Nanobody mutants against a DUF2285 domain-containing protein

The target was a DUF2285 domain-containing protein from Sandaracinobacter neustonicus: MVESSPVTLDEPPAAEAITAYDHAHLTLYLQLLDFAQCGGDWQQGVREIFEADPTIDPERSRHVYEAHLARARWISEKGYRGLVSGS

The starting binder was this nanobody, numbered sequentially along the chain: EVQLVESGGGLVQPGGSLRLSCAASDYTISGNPMGWYRQAPGKGREFVAAISYSGNTIYADSVKGRFTISRDNSKNTVYLQMNSLRAEDTAVYYCAAGRYGRRLTYYWGQGTQVTVSS

Modelled complex:
Amino acid sequence: MVESSPVTLDEPPAAEAITAYDHAHLTLYLQLLDFAQCGGDWQQGVREIFEADPTIDPERSRHVYEAHLARARWISEKGYRGLVSGS
Amino acid sequence: EVQLVESGGGLVQPGGSLRLSCAASDYTISGNPMGWYRQAPGKGREFVAAISYSGNTIYADSVKGRFTISRDNSKNTVYLQMNSLRAEDTAVYYCAAGRYGRRLTYYWGQGTQVTVSS
Repeated sequence: MVESSPVTLDEPPAAEAITAYDHAHLTLYLQLLDFAQCGGDWQQGVREIFEADPTIDPERSRHVYEAHLARARWISEKGYRGLVSGS
Repeated sequence: EVQLVESGGGLVQPGGSLRLSCAASDYTISGNPMGWYRQAPGKGREFVAAISYSGNTIYADSVKGRFTISRDNSKNTVYLQMNSLRAEDTAVYYCAAGRYGRRLTYYWGQGTQVTVSS
């Protein structure tokens, strides 16, 4: 329940299309893509992007980070195939 | 107050192209994600494309390979190049401005009509 951000699950729902969850988390996905592109570390990503302490439950925190990054990449790569300047 | 102003809509034949622009005022697009949504008559708003501040993009499946979102931070403007237009692309197209930590649809423009018809 969120006045400032949507509810975040441990894993985005797995689907072949953009889901309602994905739609609510597009800014998160875009932020993760930029962060990973710059070589960001998962612990720093949990801290800065998910605003959580990665030392409290590191296995879960890492999973959350990696699952959302993987979903963001999958969604982005689907668009990326449609490359560029009209094809 | 924040304003997003879309332009570039119009009537075009199937297979044609249009380029939409969205100029922002009182909102700096550099450092923020931007997106395009559309709404056909009798339907809800549907996601079209989004772009991160670094240029990473996400597209709806229905427009992949045909539409390209881009940004020019120096002009505080985001674009949507639409190629190979189909009748199904007919809709009002809305620019959306996001904030990280919030939804991509934090601010909306007024919309520009795109009509694809033979």

All structures and binding outcomes here were predicted by computer, and none was measured in an experiment.

The first mutant was Pro33→Asn in the binder's CDR1, where the proline grazed the target's Thr27 and Leu30. There was reason to expect much weaker binding than with the starting design, which stayed the best design so far. The mutant could not be placed reliably on the target. Such light contacts hardly explained the loss, though proline may have held the loop in shape.

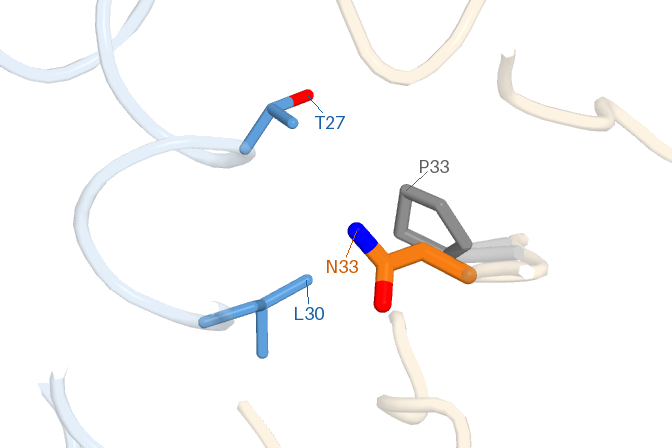
Pro33→Asn near target Thr27 and Leu30, with the old side chain in gray, the new one in orange and target residues in blue. Throughout, dashed lines are the polar contacts of just the one model drawn; a bond that most other predictions lack is treated as absent in the text.

Asn56→Asp changed a CDR2 residue that lay against the target's Leu33 and hydrogen-bonded to its Asp34 and Gln37. This swap was predicted to weaken binding sharply and was discarded. No dependable binding position emerged. Aspartate cannot donate hydrogen bonds as the amide does, and its charge was probably repelled by Asp34.

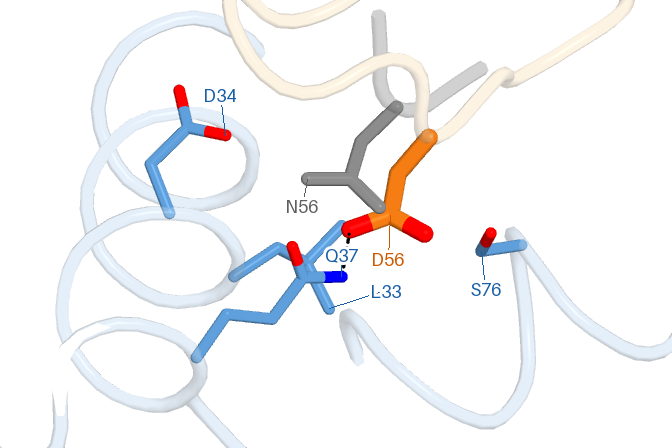
Asn56→Asp with target Leu33, Asp34, Gln37 and Ser76.

Ser52→Tyr/Ser54→Met enlarged two CDR2 serines. Ser52 sat against the target's Leu30 and hydrogen-bonded to its Asp34, which Ser54 only brushed. The variant was one to drop, predicted to bind far worse. Its placement was uncertain. Crowding by the tyrosine was plausible, but this mutant could not separate the two swaps.

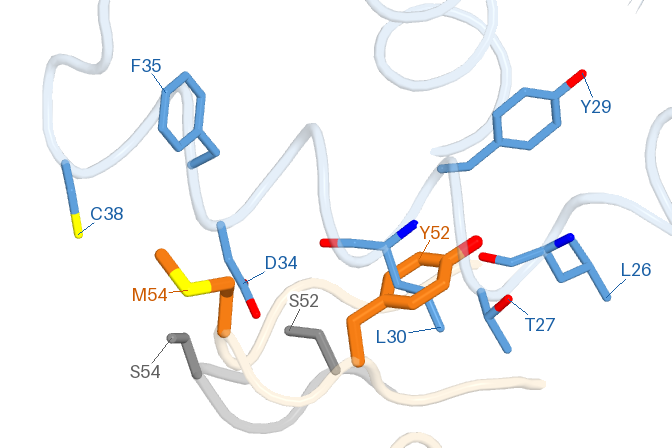
Ser52→Tyr/Ser54→Met laid onto the earlier design's pose, with target Leu26, Thr27, Tyr29, Leu30, Asp34, Phe35 and Cys38.

Ser52→His replaced only the serine that contacted the target's Leu30 and Asp34. Binding was expected to be much weaker, so the starting design stood. Again no convincing complex formed. Histidine can hydrogen-bond, so the likely problem was fitting a ring into a space suited to a small hydroxyl.

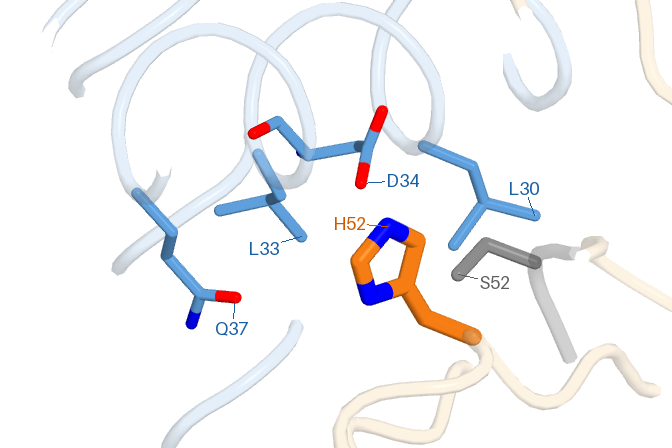
Ser52→His with target Leu30, Leu33, Asp34 and Gln37.

Tyr53→Pro replaced a CDR2 ring that rested on the target's Asp34. The swap was predicted to strengthen binding, and this mutant became the best design so far. Proline made little contact with Asp34, but the backbone of the binder's Ser54 gained a hydrogen bond to it. Proline restricts backbone motion and may have set the loop in a shape that presented this bond.

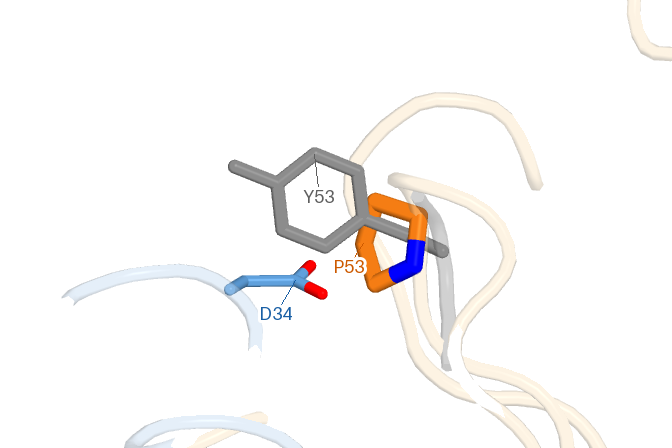
Tyr53→Pro beside target Asp34.

Thr105→Ile, added to the Pro53 design, changed a CDR3 residue with no lasting hold on the target. This variant was dropped, as it was predicted to bind worse. Isoleucine found no stable partner either, although the binder's Asp61 gained contact with the target's Ile18. The contacts did not explain the decline.

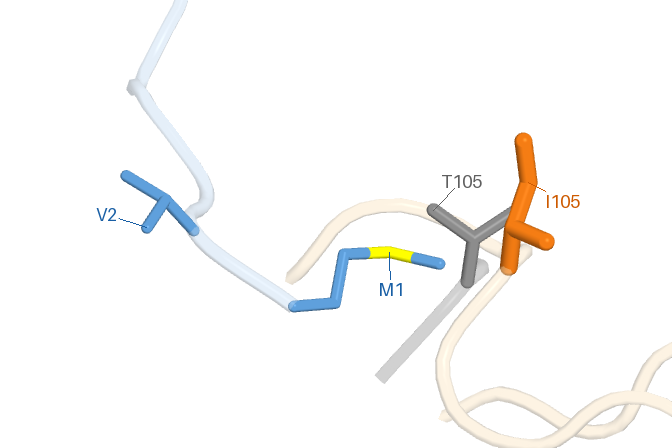
Thr105→Ile with target Met1 and Val2.

Ser52→Trp put the largest side chain in place of the serine that met the target's Leu30 and Asp34. There was reason to expect far weaker binding, and Ser52 stayed. The mutant had no well-defined position on the target. Together with tyrosine and histidine, this suggested that the site had no room for a ring.

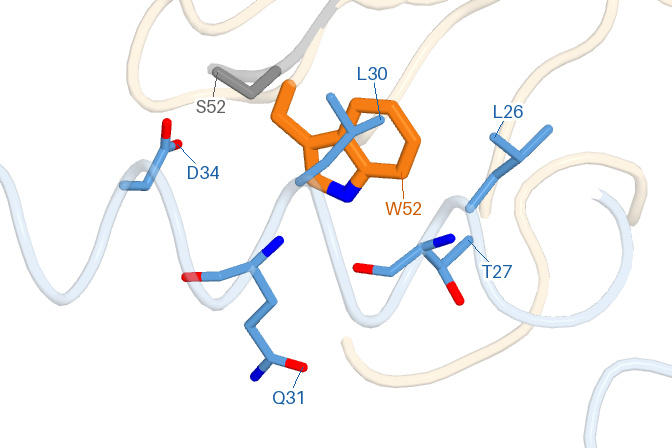
Ser52→Trp laid onto the earlier design's pose, with target Leu26, Thr27, Leu30, Gln31 and Asp34.

Tyr100→Asn/Leu104→Thr altered CDR3. In the best design so far, Tyr100 covered the target's Thr27, Leu30 and Gln31 and hydrogen-bonded to Asp34, while Leu104 skimmed its Leu26 and Thr27. The pair was predicted to weaken binding and was not kept. Asn100 made no consistent contact, Thr104 instead touched and hydrogen-bonded to the target's Glu3, and the binder's Arg102 lost its backbone hydrogen bond to Thr27. CDR3 seemed to have loosened from the helix, though neither swap could be blamed alone.

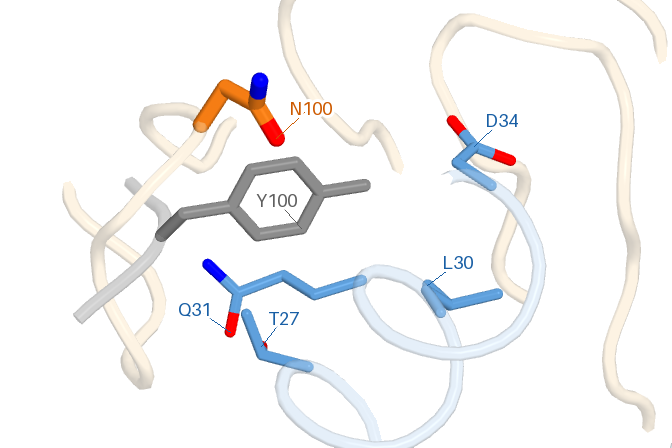
Tyr100→Asn with target Thr27, Leu30, Gln31 and Asp34.

Pro53→Gly/Tyr106→Met replaced the proline at the edge of the target's Asp34 and a CDR3 tyrosine without regular target contact. The variant was predicted to bind worse and was set aside. Gly53 made a backbone hydrogen bond to Asp34 and Met106 remained unengaged, but the salt bridge from the binder's Asp61 to the target's Lys78 disappeared. A more flexible CDR2 could have been responsible, as could the swap at 106.

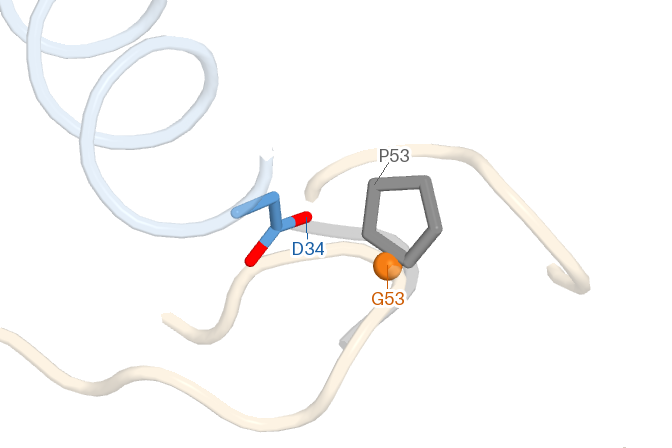
Pro53→Gly beside target Asp34.

Thr57→Glu/Tyr100→Arg introduced two charges. Thr57 in CDR2 made a backbone hydrogen bond to the target's Ser76, and Tyr100 contacted its Thr27, Leu30, Gln31 and Asp34. Weaker binding was expected, so the Pro53 design remained the best so far. Glu57 only grazed Ser76 and Arg100 only grazed Gln31. The binder's Leu104 gained a backbone hydrogen bond to Thr27, apparently too little to offset the losses at the two sites.

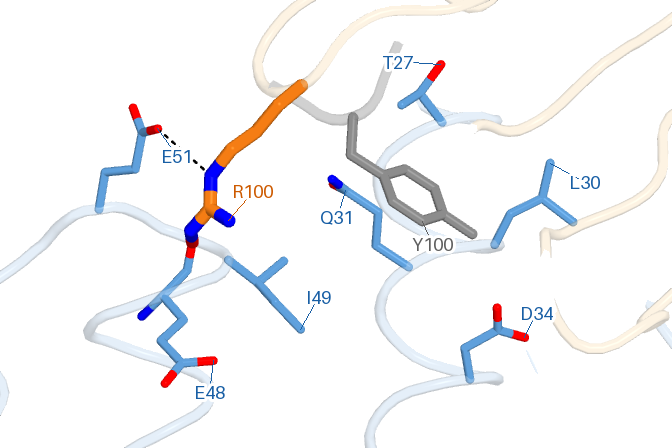
Tyr100→Arg with target Thr27, Leu30, Gln31, Asp34, Glu48, Ile49 and Glu51.

Ser54→Tyr changed a serine that now lay against the target's Asp34 and hydrogen-bonded to it through both backbone and side chain. The swap was predicted to leave binding about as it was and was not adopted. Tyrosine kept the backbone bond, lost the side-chain bond and spread over the target's Asp34, Gln37 and Cys38. The added packing may have balanced the lost bond.

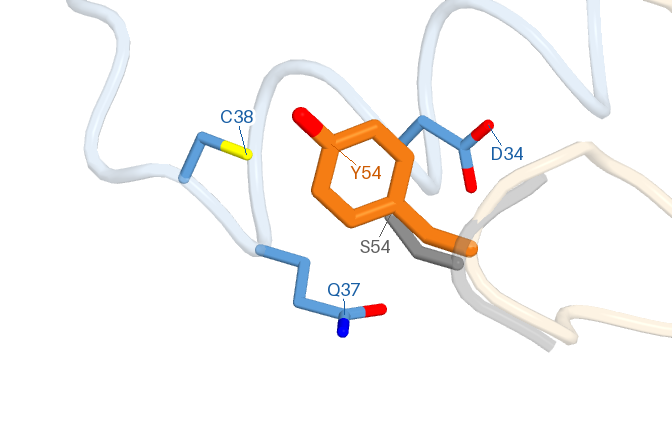
Ser54→Tyr with target Asp34, Gln37 and Cys38.

Ser54→Leu/Leu104→Met replaced the same Asp34-binding serine and the CDR3 leucine that lightly touched the target's Leu26 and Thr27. This variant was a keeper, predicted to bind better, and became the best design so far with Pro53 retained. Leu54 preserved the backbone bond and packed against the target's Asp34 and Gln37, while Met104 settled onto Leu26 and Thr27. Both nonpolar side chains plausibly improved the fit, but neither swap was tested alone.

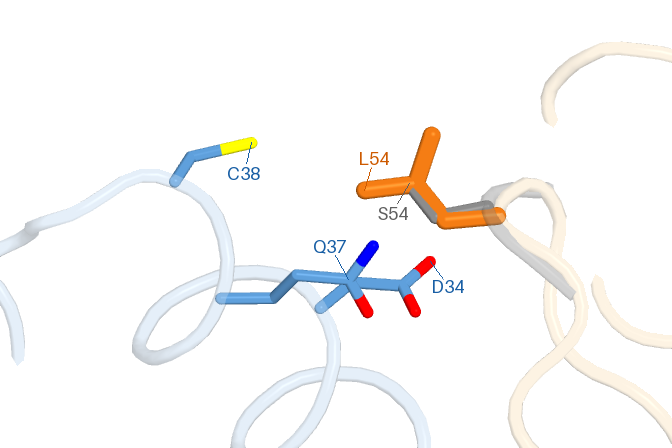
Ser54→Leu with target Asp34, Gln37 and Cys38.

Tyr100→Pro removed a ring that, in this new background, rested on just the target's Thr27 and Gln31. There was reason to expect neither appreciably stronger nor weaker binding, and tyrosine was retained. Proline scarcely reached Gln31, but the binder's Gly101 gained a backbone hydrogen bond to that residue and Arg102 formed a salt bridge with the target's Glu51. These contacts may have compensated for the ring.

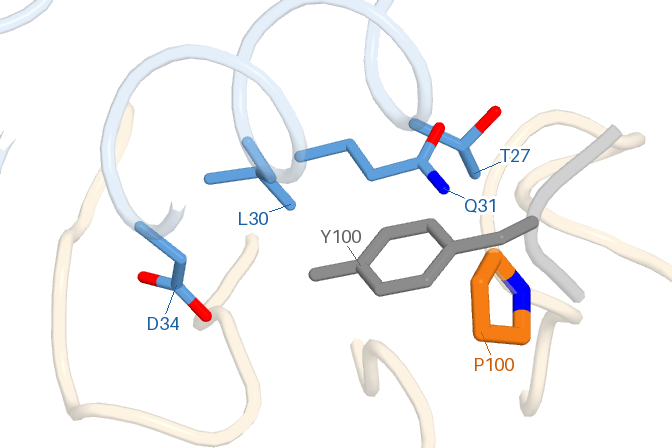
Tyr100→Pro with target Thr27, Leu30, Gln31 and Asp34.

Asn56→Asp was tried again on the best design so far, where the asparagine still touched the target's Leu33 and hydrogen-bonded to Asp34 and Gln37. It was predicted to weaken binding greatly and was rejected. This time the complex could be modelled. Asp56 kept the Leu33 contact and was hydrogen-bonded to the Asp34 backbone, but lost the Gln37 bond and sat close to the negative charge of Asp34, supporting repulsion as the likely cause.

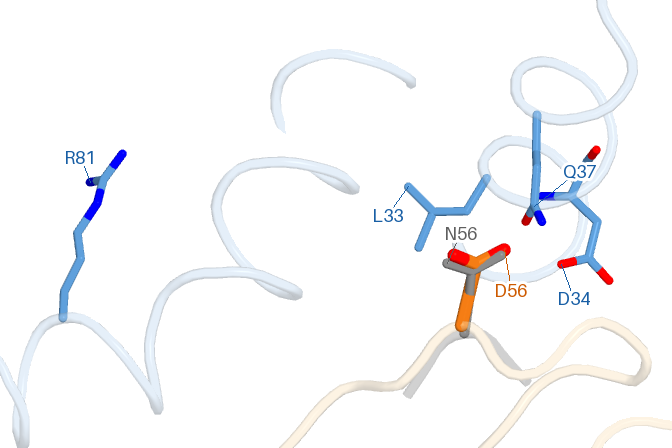
Asn56→Asp with target Leu33, Asp34, Gln37 and Arg81.

Tyr100→Thr put a small polar residue in place of the ring on the target's Thr27 and Gln31. The variant showed no clear gain or loss in predicted binding and was not carried forward. Threonine still packed against Gln31, and the binder's Asp61 gained a hydrogen bond to the backbone of the target's Ile18. The ring appeared dispensable in this background.

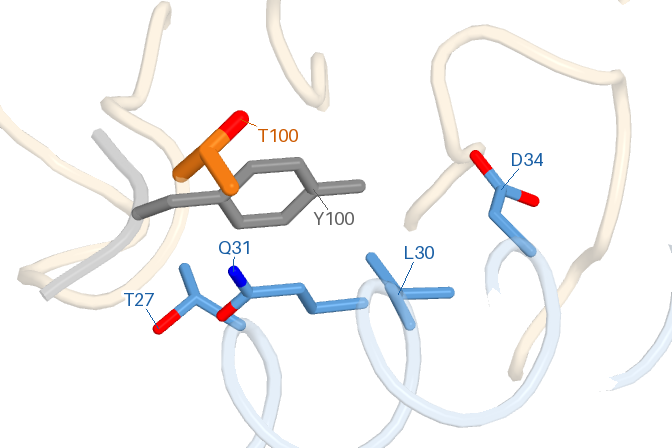
Tyr100→Thr with target Thr27, Leu30, Gln31 and Asp34.

Arg99→Gln removed a charge from a CDR3 residue in faint contact with the target's Thr27. Binding was expected to stay about the same, and the best design so far was unchanged. Glutamine touched Thr27 just as lightly, suggesting that the charge contributed little.

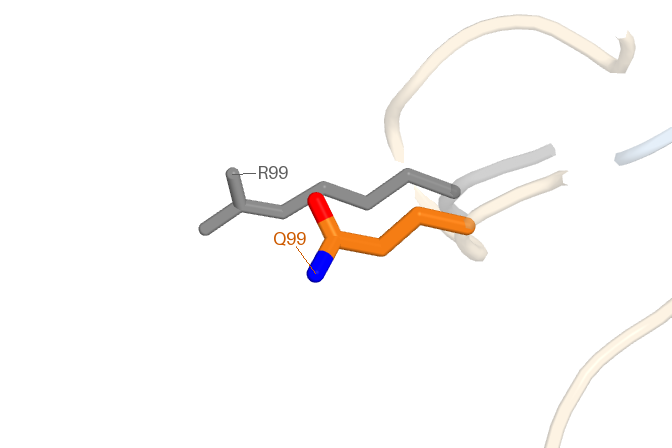
Arg99→Gln, with no target residue close enough to be drawn.

The best design overall carried Tyr53→Pro/Ser54→Leu/Leu104→Met. It was predicted to bind far better than the start, with moderate confidence in the modelled interface. Its sequence was: EVQLVESGGGLVQPGGSLRLSCAASDYTISGNPMGWYRQAPGKGREFVAAISPLGNTIYADSVKGRFTISRDNSKNTVYLQMNSLRAEDTAVYYCAAGRYGRRMTYYWGQGTQVTVSS

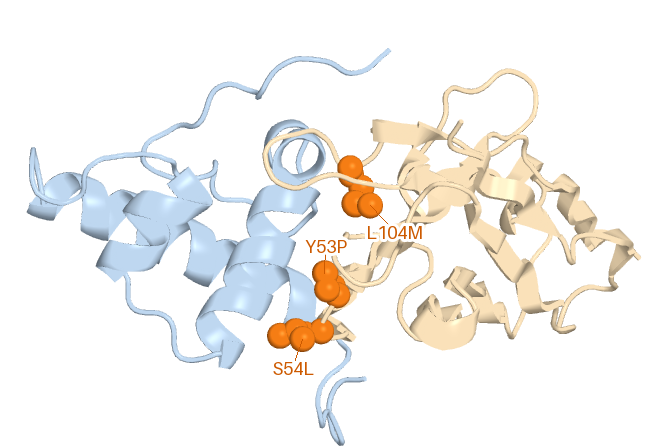
The final complex, with the target in pale blue, the binder in pale orange and the side chains that differ from the start as orange spheres.

The predictions favored a binder whose CDR2 fitted closely around the target's Asp34, with a small serine at 52, a neutral asparagine at 56 and the backbone of 54 all hydrogen-bonding to it. Proline at 53 was preferred to tyrosine. Position 54 accepted bulk, and leucine there was favored together with methionine at 104, which covered the target's Leu26 and Thr27.

The rest of the modelled interface relied on nonpolar packing, with binder Phe47 on target Ile18, His23 and Leu26, and binder Ile58 on target Leu26, Leu30 and Ile75. Around these, the backbones of binder Thr57 and Arg102 bonded to target Ser76 and Thr27, binder Asp61 and Arg103 paired with target Lys78 and Glu3, and binder Lys64 lay along target residues 78 to 80. Of these binder positions only 57 was varied, and never alone.

Binder positions 99 and 100 tolerated some change in the final background, although paired swaps involving 100 had fared worse earlier. The predictions argued most strongly against rings at 52, a negative charge at 56 and asparagine in place of Pro33, and less strongly against isoleucine at 105.